# Minibinder variants against allophanate hydrolase subunit 1

The binder covered a surface of allophanate hydrolase subunit 1 made of strands and adjoining loops, where aromatic, proline and small hydrophobic residues lay among a few charged ones. Structures and effects on binding were all computed, and none was measured.

Target sequence: MRIRPVGTHALLLDCDDPEQVEAWRAELWHRRASGELTATEIVPGAVTVLLDGVPDPSAAADRIAGWRPRTGGPGATTAEVRVPVVYDGEDLPRVAAHWDTDVPAVIDRLRRTEFRVAFCGFAPGFAYLTGLPPALAVPRLATPRTRVPAGSVALAGPYAGIYPAASPGGWLLVGRTDLPLFDVHADPPARLTPGTRVRLVDTP

Starting binder sequence: SIERDYRNLLREAKRSVKNFKLYPDVTDDPMSYEAYLRFFEKFVRDYWRRNKGNRGLDLLEAILRALREV

Here is the predicted structure of the unmutated complex.
């Protein structure tokens, strides 16, 4: 893990892998809660953690350099969200071909996978879910769709994700859900937040 | 309240823009930052209108202005 300044009041932690990202996110949450770190935001990405709103980045970086992420610490999240899915995505045959299997096996694998929210981005309520082995990564469509419906459950690269609203997109569509993912009236407004465990379950 | 909803949407919208600037290859490529920001501003405007109608348009414009400064 390496630490870089970004702008005048932020730090970027460059991690080696997504597991290190989660470990540092949890540790930084713990340290902020204990008063050992001042930061407005702790934002995980694919292989980074952004600390934003840091009054003295040099001092914070020196402190962070002496820390080691603890296993299973108080900052680790145990929240679980069950997402009811109808597996009628038009790209299921493409996923099956990439996985060298059939559509029922793709669906079974998705139901059995313990997903986690690694980070959020693209749009409010969109979470990038990890849990599939790297060998099962799938490419995006060569030409993105102009409109992907809200609630579309999709795969791209190593990630699963759910579109919180209609948008353009090139992810491979595997299903749909009616579960609301962003509600500005809620706290937090995103249903899926970093560290949350996610299960894709059948709609009864 | 409308003020709380403004703060929630502002925070989440700024997060989305920051992440796009840091991780452009996890978004639906290929999109320049300028094209993304135009798309995203429309997304924010449509969301606000759907949820608030014509209320708090000054707050909506404050959000859109803030996104250009991220």
């Amino acid at each position: 893990m390496r630490i870089r300044p970004v702008g005048t009041h932020a730090l970027l932690l460059d991690c080696d892998d997504p597991e290190q990202v989660e470990a540092w996110r949890a540790e930084l949450w713990h340290r902020r809660a204990s008063g050992e770190l001042t930061a407005t935001e702790i934002v995980p990405g694919a292989v980074t953690v952004l600390l934003d709103g840091v009054p003295d980045p040099s001092a914070a970086a020196d402190r962070i350099a002496g820390w080691r992420p603890r296993t299973g610490g108080p900052g680790a999240t145990t929240a679980e969200v069950r997402v009811p899915v109808v597996y009628d995505g038009e790209d299921l045959p493409r996923v099956a071909a990439h996985w060298d299997t059939d559509v029922p096996a793709v669906i079974d694998r998705l139901r059995r996978t313990e997903f986690r929210v690694a980070f959020c981005g693209f749009a409010p309520g969109f979470a990038y879910l990890t849990g599939l082995p790297p060998a099962l990564a799938v490419p995006r469509l060569a030409t993105p769709r102009t409109r992907v419906p809200a609630g579309s459950v999709a795969l791209a690269g190593p990630y699963a994700g759910i579109y919180p609203a209609a948008s353009p997109g090139g992810w491979l569509l595997v299903g749909r859900t009616d579960l609301p993912l962003f509600d500005v009236h809620a706290d937090p407004p995103a249903r899926l937040t970093p560290g949350t465990r996610v299960r894709l379950v059948d709609t009864p | 309240s409308i003020e709380r909803d403004y703060r929630n949407l502002l925070r989440e919208a700024k997060r989305s823009v920051k992440n796009f600037k840091l991780y452009p290859d996890v978004t639906d490529d290929p999109m320049s930052y300028e094209a993304y920001l135009r798309f995203f501003e429309k997304f924010v405007r449509d969301y606000w209108r759907r949820n608030k109608g014509n209320r708090g348009l000054d707050l909506l414009e404050a959000i859109l202005r803030a996104l250009r400064e991220v």

The binder's first helix ran from target Val184 and His185 to target Glu41 and Asp52. A loop then brought binder Tyr23 to target Thr48, and the second helix laid aromatic rings against target Phe122, Pro124 and Phe182. Each round edited the current lead, initially this starting design.

Round 1. Glutamate in place of Asp5, valine in place of Ser16 and leucine in place of Asn19 made a far poorer predicted binder. In the first helix, Asp5 had hydrogen-bonded to target His185, Ser16 had touched target Ala123, and Asn19 had bonded to the backbone of target Cys120. The variant could not be placed reliably, and no single edit could be blamed.

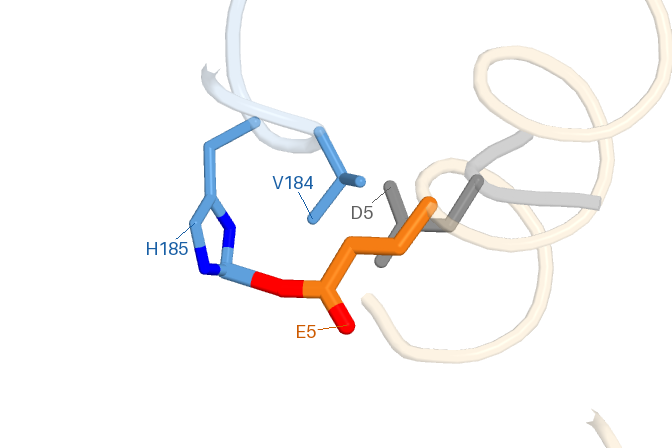
Glutamate in place of Asp5 near target Val184 and His185, with the old side chain gray, the new one orange and target residues blue. Here and below, any dashes link polar atoms that lie close in one sampled model; only those that persist from model to model count as bonds in the text.

Round 2. Glutamate in place of Thr27 left predicted binding about the same. The loop threonine had grazed target Phe122 and Tyr128, whereas the longer glutamate reached target Tyr159. That contact brought no evident benefit, and the edit was dropped.

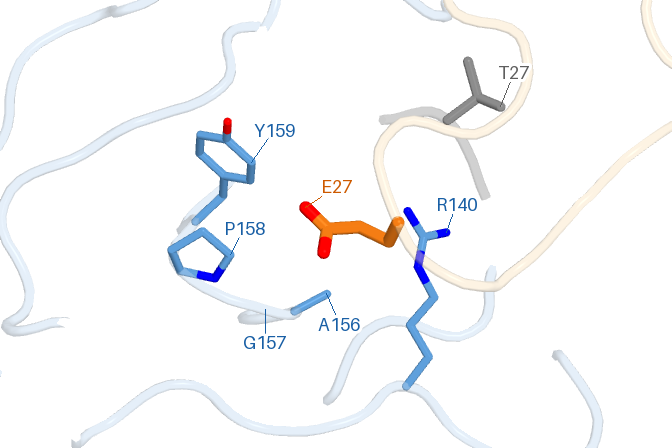
Glutamate in place of Thr27 near target Arg140 and Tyr159, with the old binder laid onto the new pose.

Round 3. With isoleucine in place of Asp5, the design was predicted to bind much more weakly. Aspartate had rested against target Val184 and His185, and the variant had no dependable pose. Isoleucine cannot hydrogen-bond to the histidine, and its branched shape may also have fitted badly.

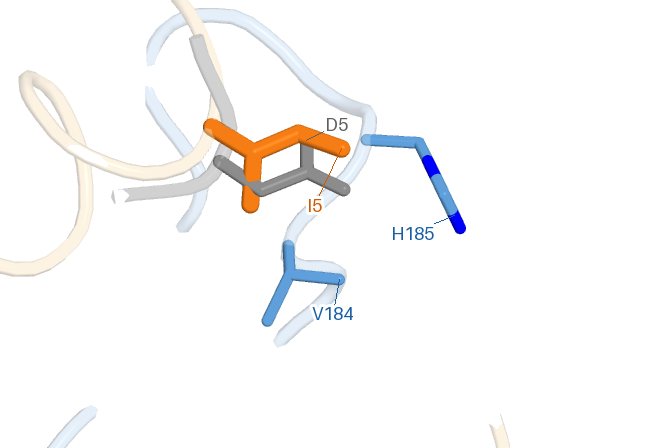
Isoleucine in place of Asp5 beside target Val184 and His185.

Round 4. Arginine in place of Asn8 made no appreciable difference to predicted binding. This first-helix asparagine had bonded to the target backbone at Val184 and Ala186 and touched Pro189. Arginine bonded to the backbone at His185 and Ala186, while binder Pro30 and Met31 gained contacts with target prolines. The exchange seemed even and was not kept.

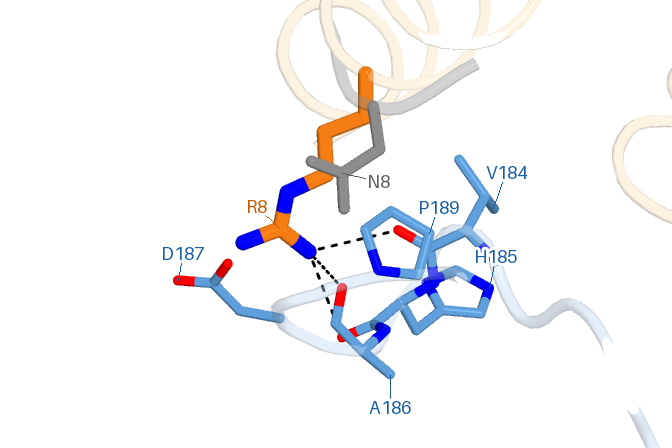
Arginine in place of Asn8 near target Val184, His185, Ala186 and Pro189.

Round 5. Asparagine in place of Leu9, tyrosine in place of Lys18 and leucine in place of Asn19 gave a poorer predicted binder. The original first-helix residues had supplied, respectively, hydrophobic contact with target Phe182, a salt bridge to target Asp52 and the bond to target Cys120. Any of these might have mattered, but the variant's placement was too uncertain to interpret.

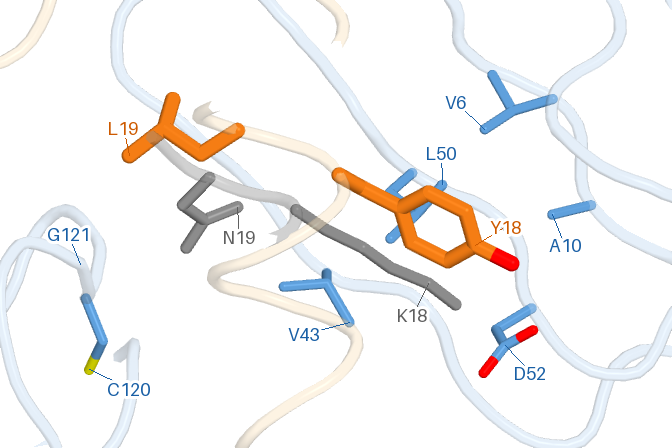
Leucine in place of Asn19 and tyrosine in place of Lys18 near target Val43, Leu50, Asp52 and Cys120.

Round 6. Methionine in place of Arg4 yielded a comparable predicted binder. Early in the first helix, arginine had only brushed target His185, Ala186 and Asp187, and methionine found no lasting partner, although binder Leu22 gained contact with target Leu50. The position looked peripheral, and the current lead stood.

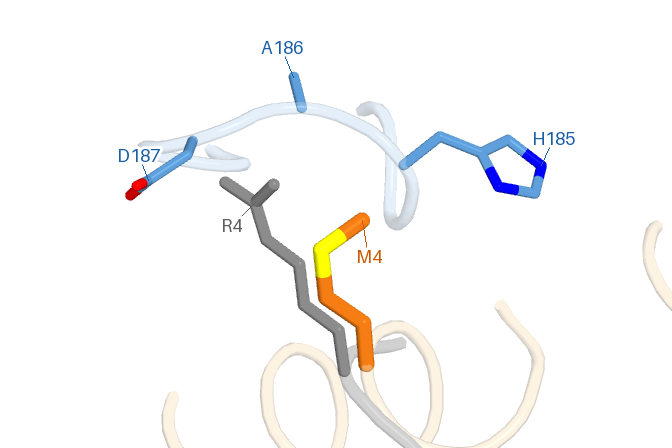
Methionine in place of Arg4 near target His185, Ala186 and Asp187.

Round 7. With serine in place of Asp5, predicted binding was essentially unchanged. Serine still touched target Val184 but lost His185, while binder Arg15, Pro30 and Met31 picked up contacts. The histidine bond therefore seemed dispensable, at least when the side chain stayed small and polar. The edit was not retained.

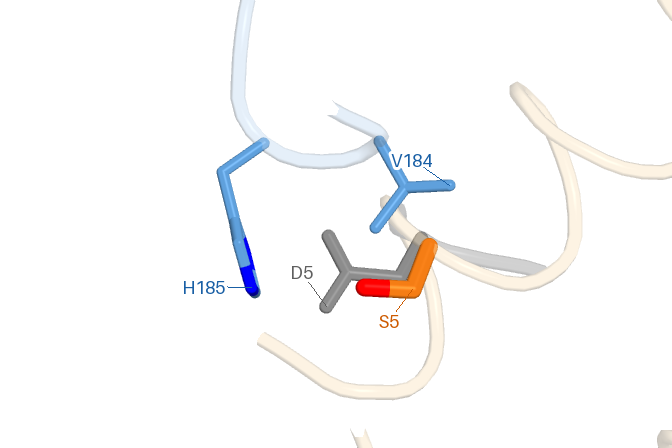
Serine in place of Asp5 beside target Val184 and His185.

Round 8. Proline in place of Asp29 was predicted to bind about as tightly as the current lead. The loop aspartate had skimmed target Arg140 and Pro144. Proline settled against Pro144, and binder Asp28 met target Trp171, but the added packing brought no clear gain and the edit was set aside.

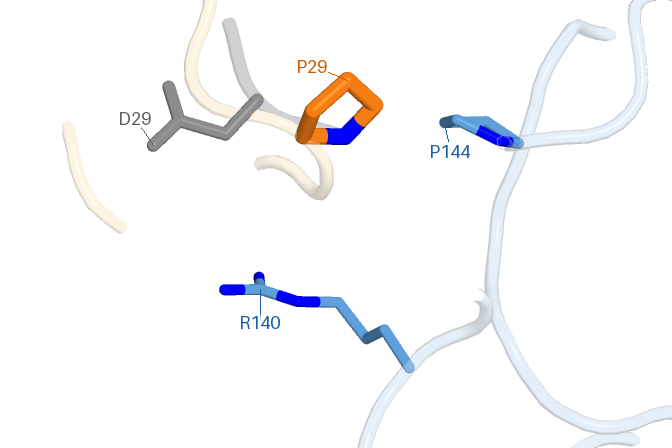
Proline in place of Asp29 near target Arg140 and Pro144.

Round 9. Tyrosine in place of Asp5 produced a poorer predicted binder. No trustworthy pose showed what became of the contacts with target Val184 and His185. Taken with isoleucine and serine, this suggested that the site disfavored bulk. The starting design remained the current lead.

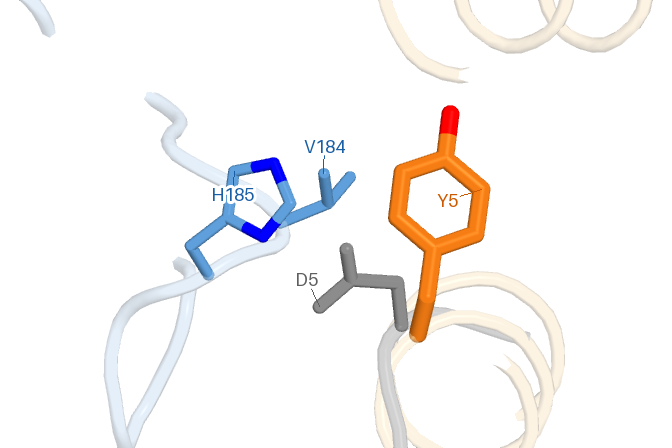
Tyrosine in place of Asp5 beside target Val184 and His185.

Round 10. With alanine in place of Tyr23, the design was predicted to bind more tightly and became the current lead. The loop tyrosine had touched target Gly45 and hydrogen-bonded to target Thr48, whereas alanine met target Leu50 in a shifted pose. Binder Arg15, Asn19 and Leu22 gained packing against target Glu41, Val43 and Leu50, respectively. Binder Asn8 lost target Ala186 and Pro189, and Asn19 lost its bond to Cys120. The smaller residue may have let the first helix reseat favorably.

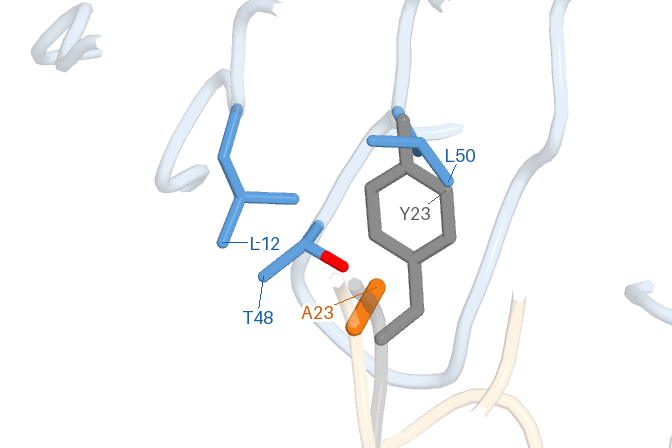
Alanine in place of Tyr23 near target Leu12, Thr48 and Leu50, with the old binder laid onto the new pose.

Round 11. Glutamate in place of both Asp25 and Asp29, with arginine in place of Phe43, made a much poorer predicted binder. In the loop, Asp25 had hydrogen-bonded to the target backbone from Ala46 to Thr48, and Asp29 had formed a salt bridge with target Arg140. In the second helix, Phe43 had covered target Ala123, Pro124 and Ala165. Longer acids or a charge on that nonpolar patch could have hurt, but the edits were not separated and no reliable pose emerged.

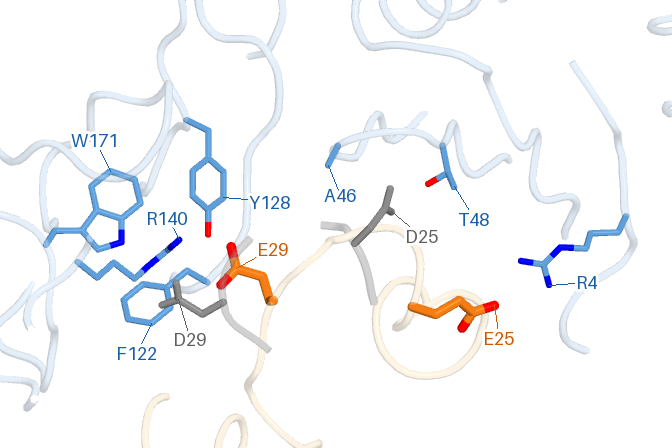
Glutamate in place of Asp25 and Asp29 near target Ala46, Thr48 and Arg140, with the variant laid onto the earlier pose.

Round 12. Proline in place of Asp29, now alongside Ala23, gave a better predicted binder and was carried forward. Packing against target Arg140 replaced the salt bridge. Binder Asp28 gained a backbone hydrogen bond to that arginine and Phe43 reached target Phe182, while Asn19 lost target Val43. Since the same edit was neutral in round 8, proline's rigidity probably helped only in the shifted pose.

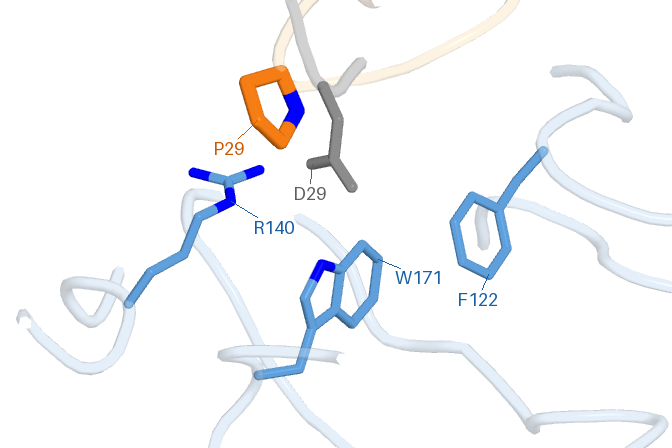
Proline in place of Asp29 near target Phe122, Arg140 and Trp171.

Round 13. Isoleucine in place of Asn19 was predicted to bind more tightly and joined the current lead. Asparagine had touched target Leu50, and isoleucine spanned both Leu50 and Val43, plausibly a better match for these hydrophobic strand residues. Leucine had been tried here only with other edits and on the starting design, so it offered no clean comparison.

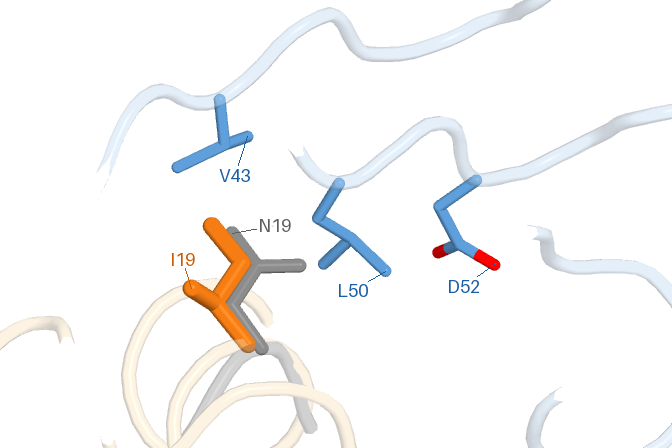
Isoleucine in place of Asn19 near target Val43, Leu50 and Asp52.

Round 14. Proline in place of Asp28 gave a far poorer predicted binder. The loop aspartate had made backbone hydrogen bonds to target Tyr128 and Arg140, a salt bridge to Arg140 and contact with Tyr159. Proline kept Tyr128 and added target Phe119 but lost Arg140 and Tyr159, and binder Asp25 lost packing against target Ala46. Lacking both a charge and a backbone NH, proline probably left the arginine poorly served in this pose.

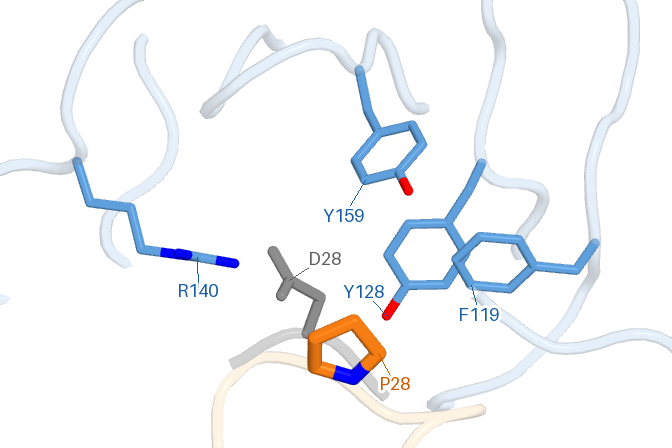
Proline in place of Asp28 near target Phe119, Tyr128, Arg140 and Tyr159.

Round 15. With tyrosine in place of Ala23, proline in place of Asp28 and leucine in place of Phe40, the design was predicted to bind far more tightly, and all three edits were kept. The pose shifted again. Where alanine had touched target Leu50, tyrosine lay along target Gly45 to Thr48, bonding to the backbone and to the threonine. Pro28 exchanged aspartate's partners for target Phe122, Phe126, Tyr163 and Trp171, plus a backbone bond with Gly170. In the second helix, Leu40 only grazed target Pro124, where phenylalanine had rested. The first helix both gained and lost contacts, with Ile19 leaving target Leu50. Proline's new aromatic surroundings might explain the contrast with round 14, but the credit belonged to the combination.

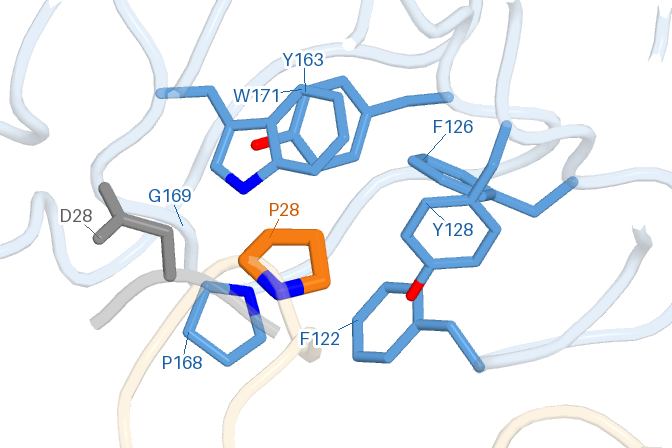
Proline in place of Asp28 near target Phe122, Phe126, Tyr163 and Trp171, with the old binder laid onto the new pose.

The round 15 design was the best overall, a far better predicted binder than the start, with a confidently modelled interface. It carried Ile19, Pro28, Pro29 and Leu40, with the original Tyr23 restored.

Final binder sequence: SIERDYRNLLREAKRSVKIFKLYPDVTPPPMSYEAYLRFLEKFVRDYWRRNKGNRGLDLLEAILRALREV

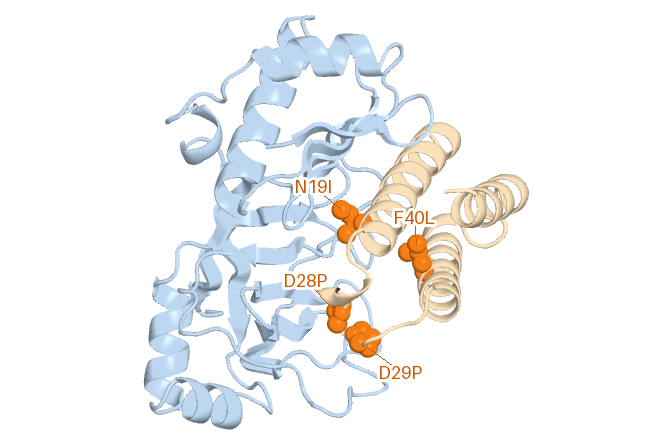
The final complex, with the target pale blue, the binder pale orange and side chains that differ from the start as orange spheres.

Along the first helix, the predictions favored a small polar residue at binder position 5 and isoleucine at 19, against target Val43. The final model also kept Leu9 on target Phe182 and salt bridges from Arg15 and Lys18 to target Glu41 and Asp52. In the second helix, Tyr36, Phe39, Phe43 and Tyr47 covered the target loops around Phe122, Pro124 and Phe182. None of these retained residues was tested alone.

In the binder loop, the favored combination had Tyr23 hydrogen-bonding around target Thr48, Pro28 among the target's aromatic rings and Pro29 beside it, with the preceding backbone bonded to target Arg140. The predictions argued against bulky residues at position 5, against giving up Arg140 contacts without replacement, and against assuming that a loop edit would act alike in different poses.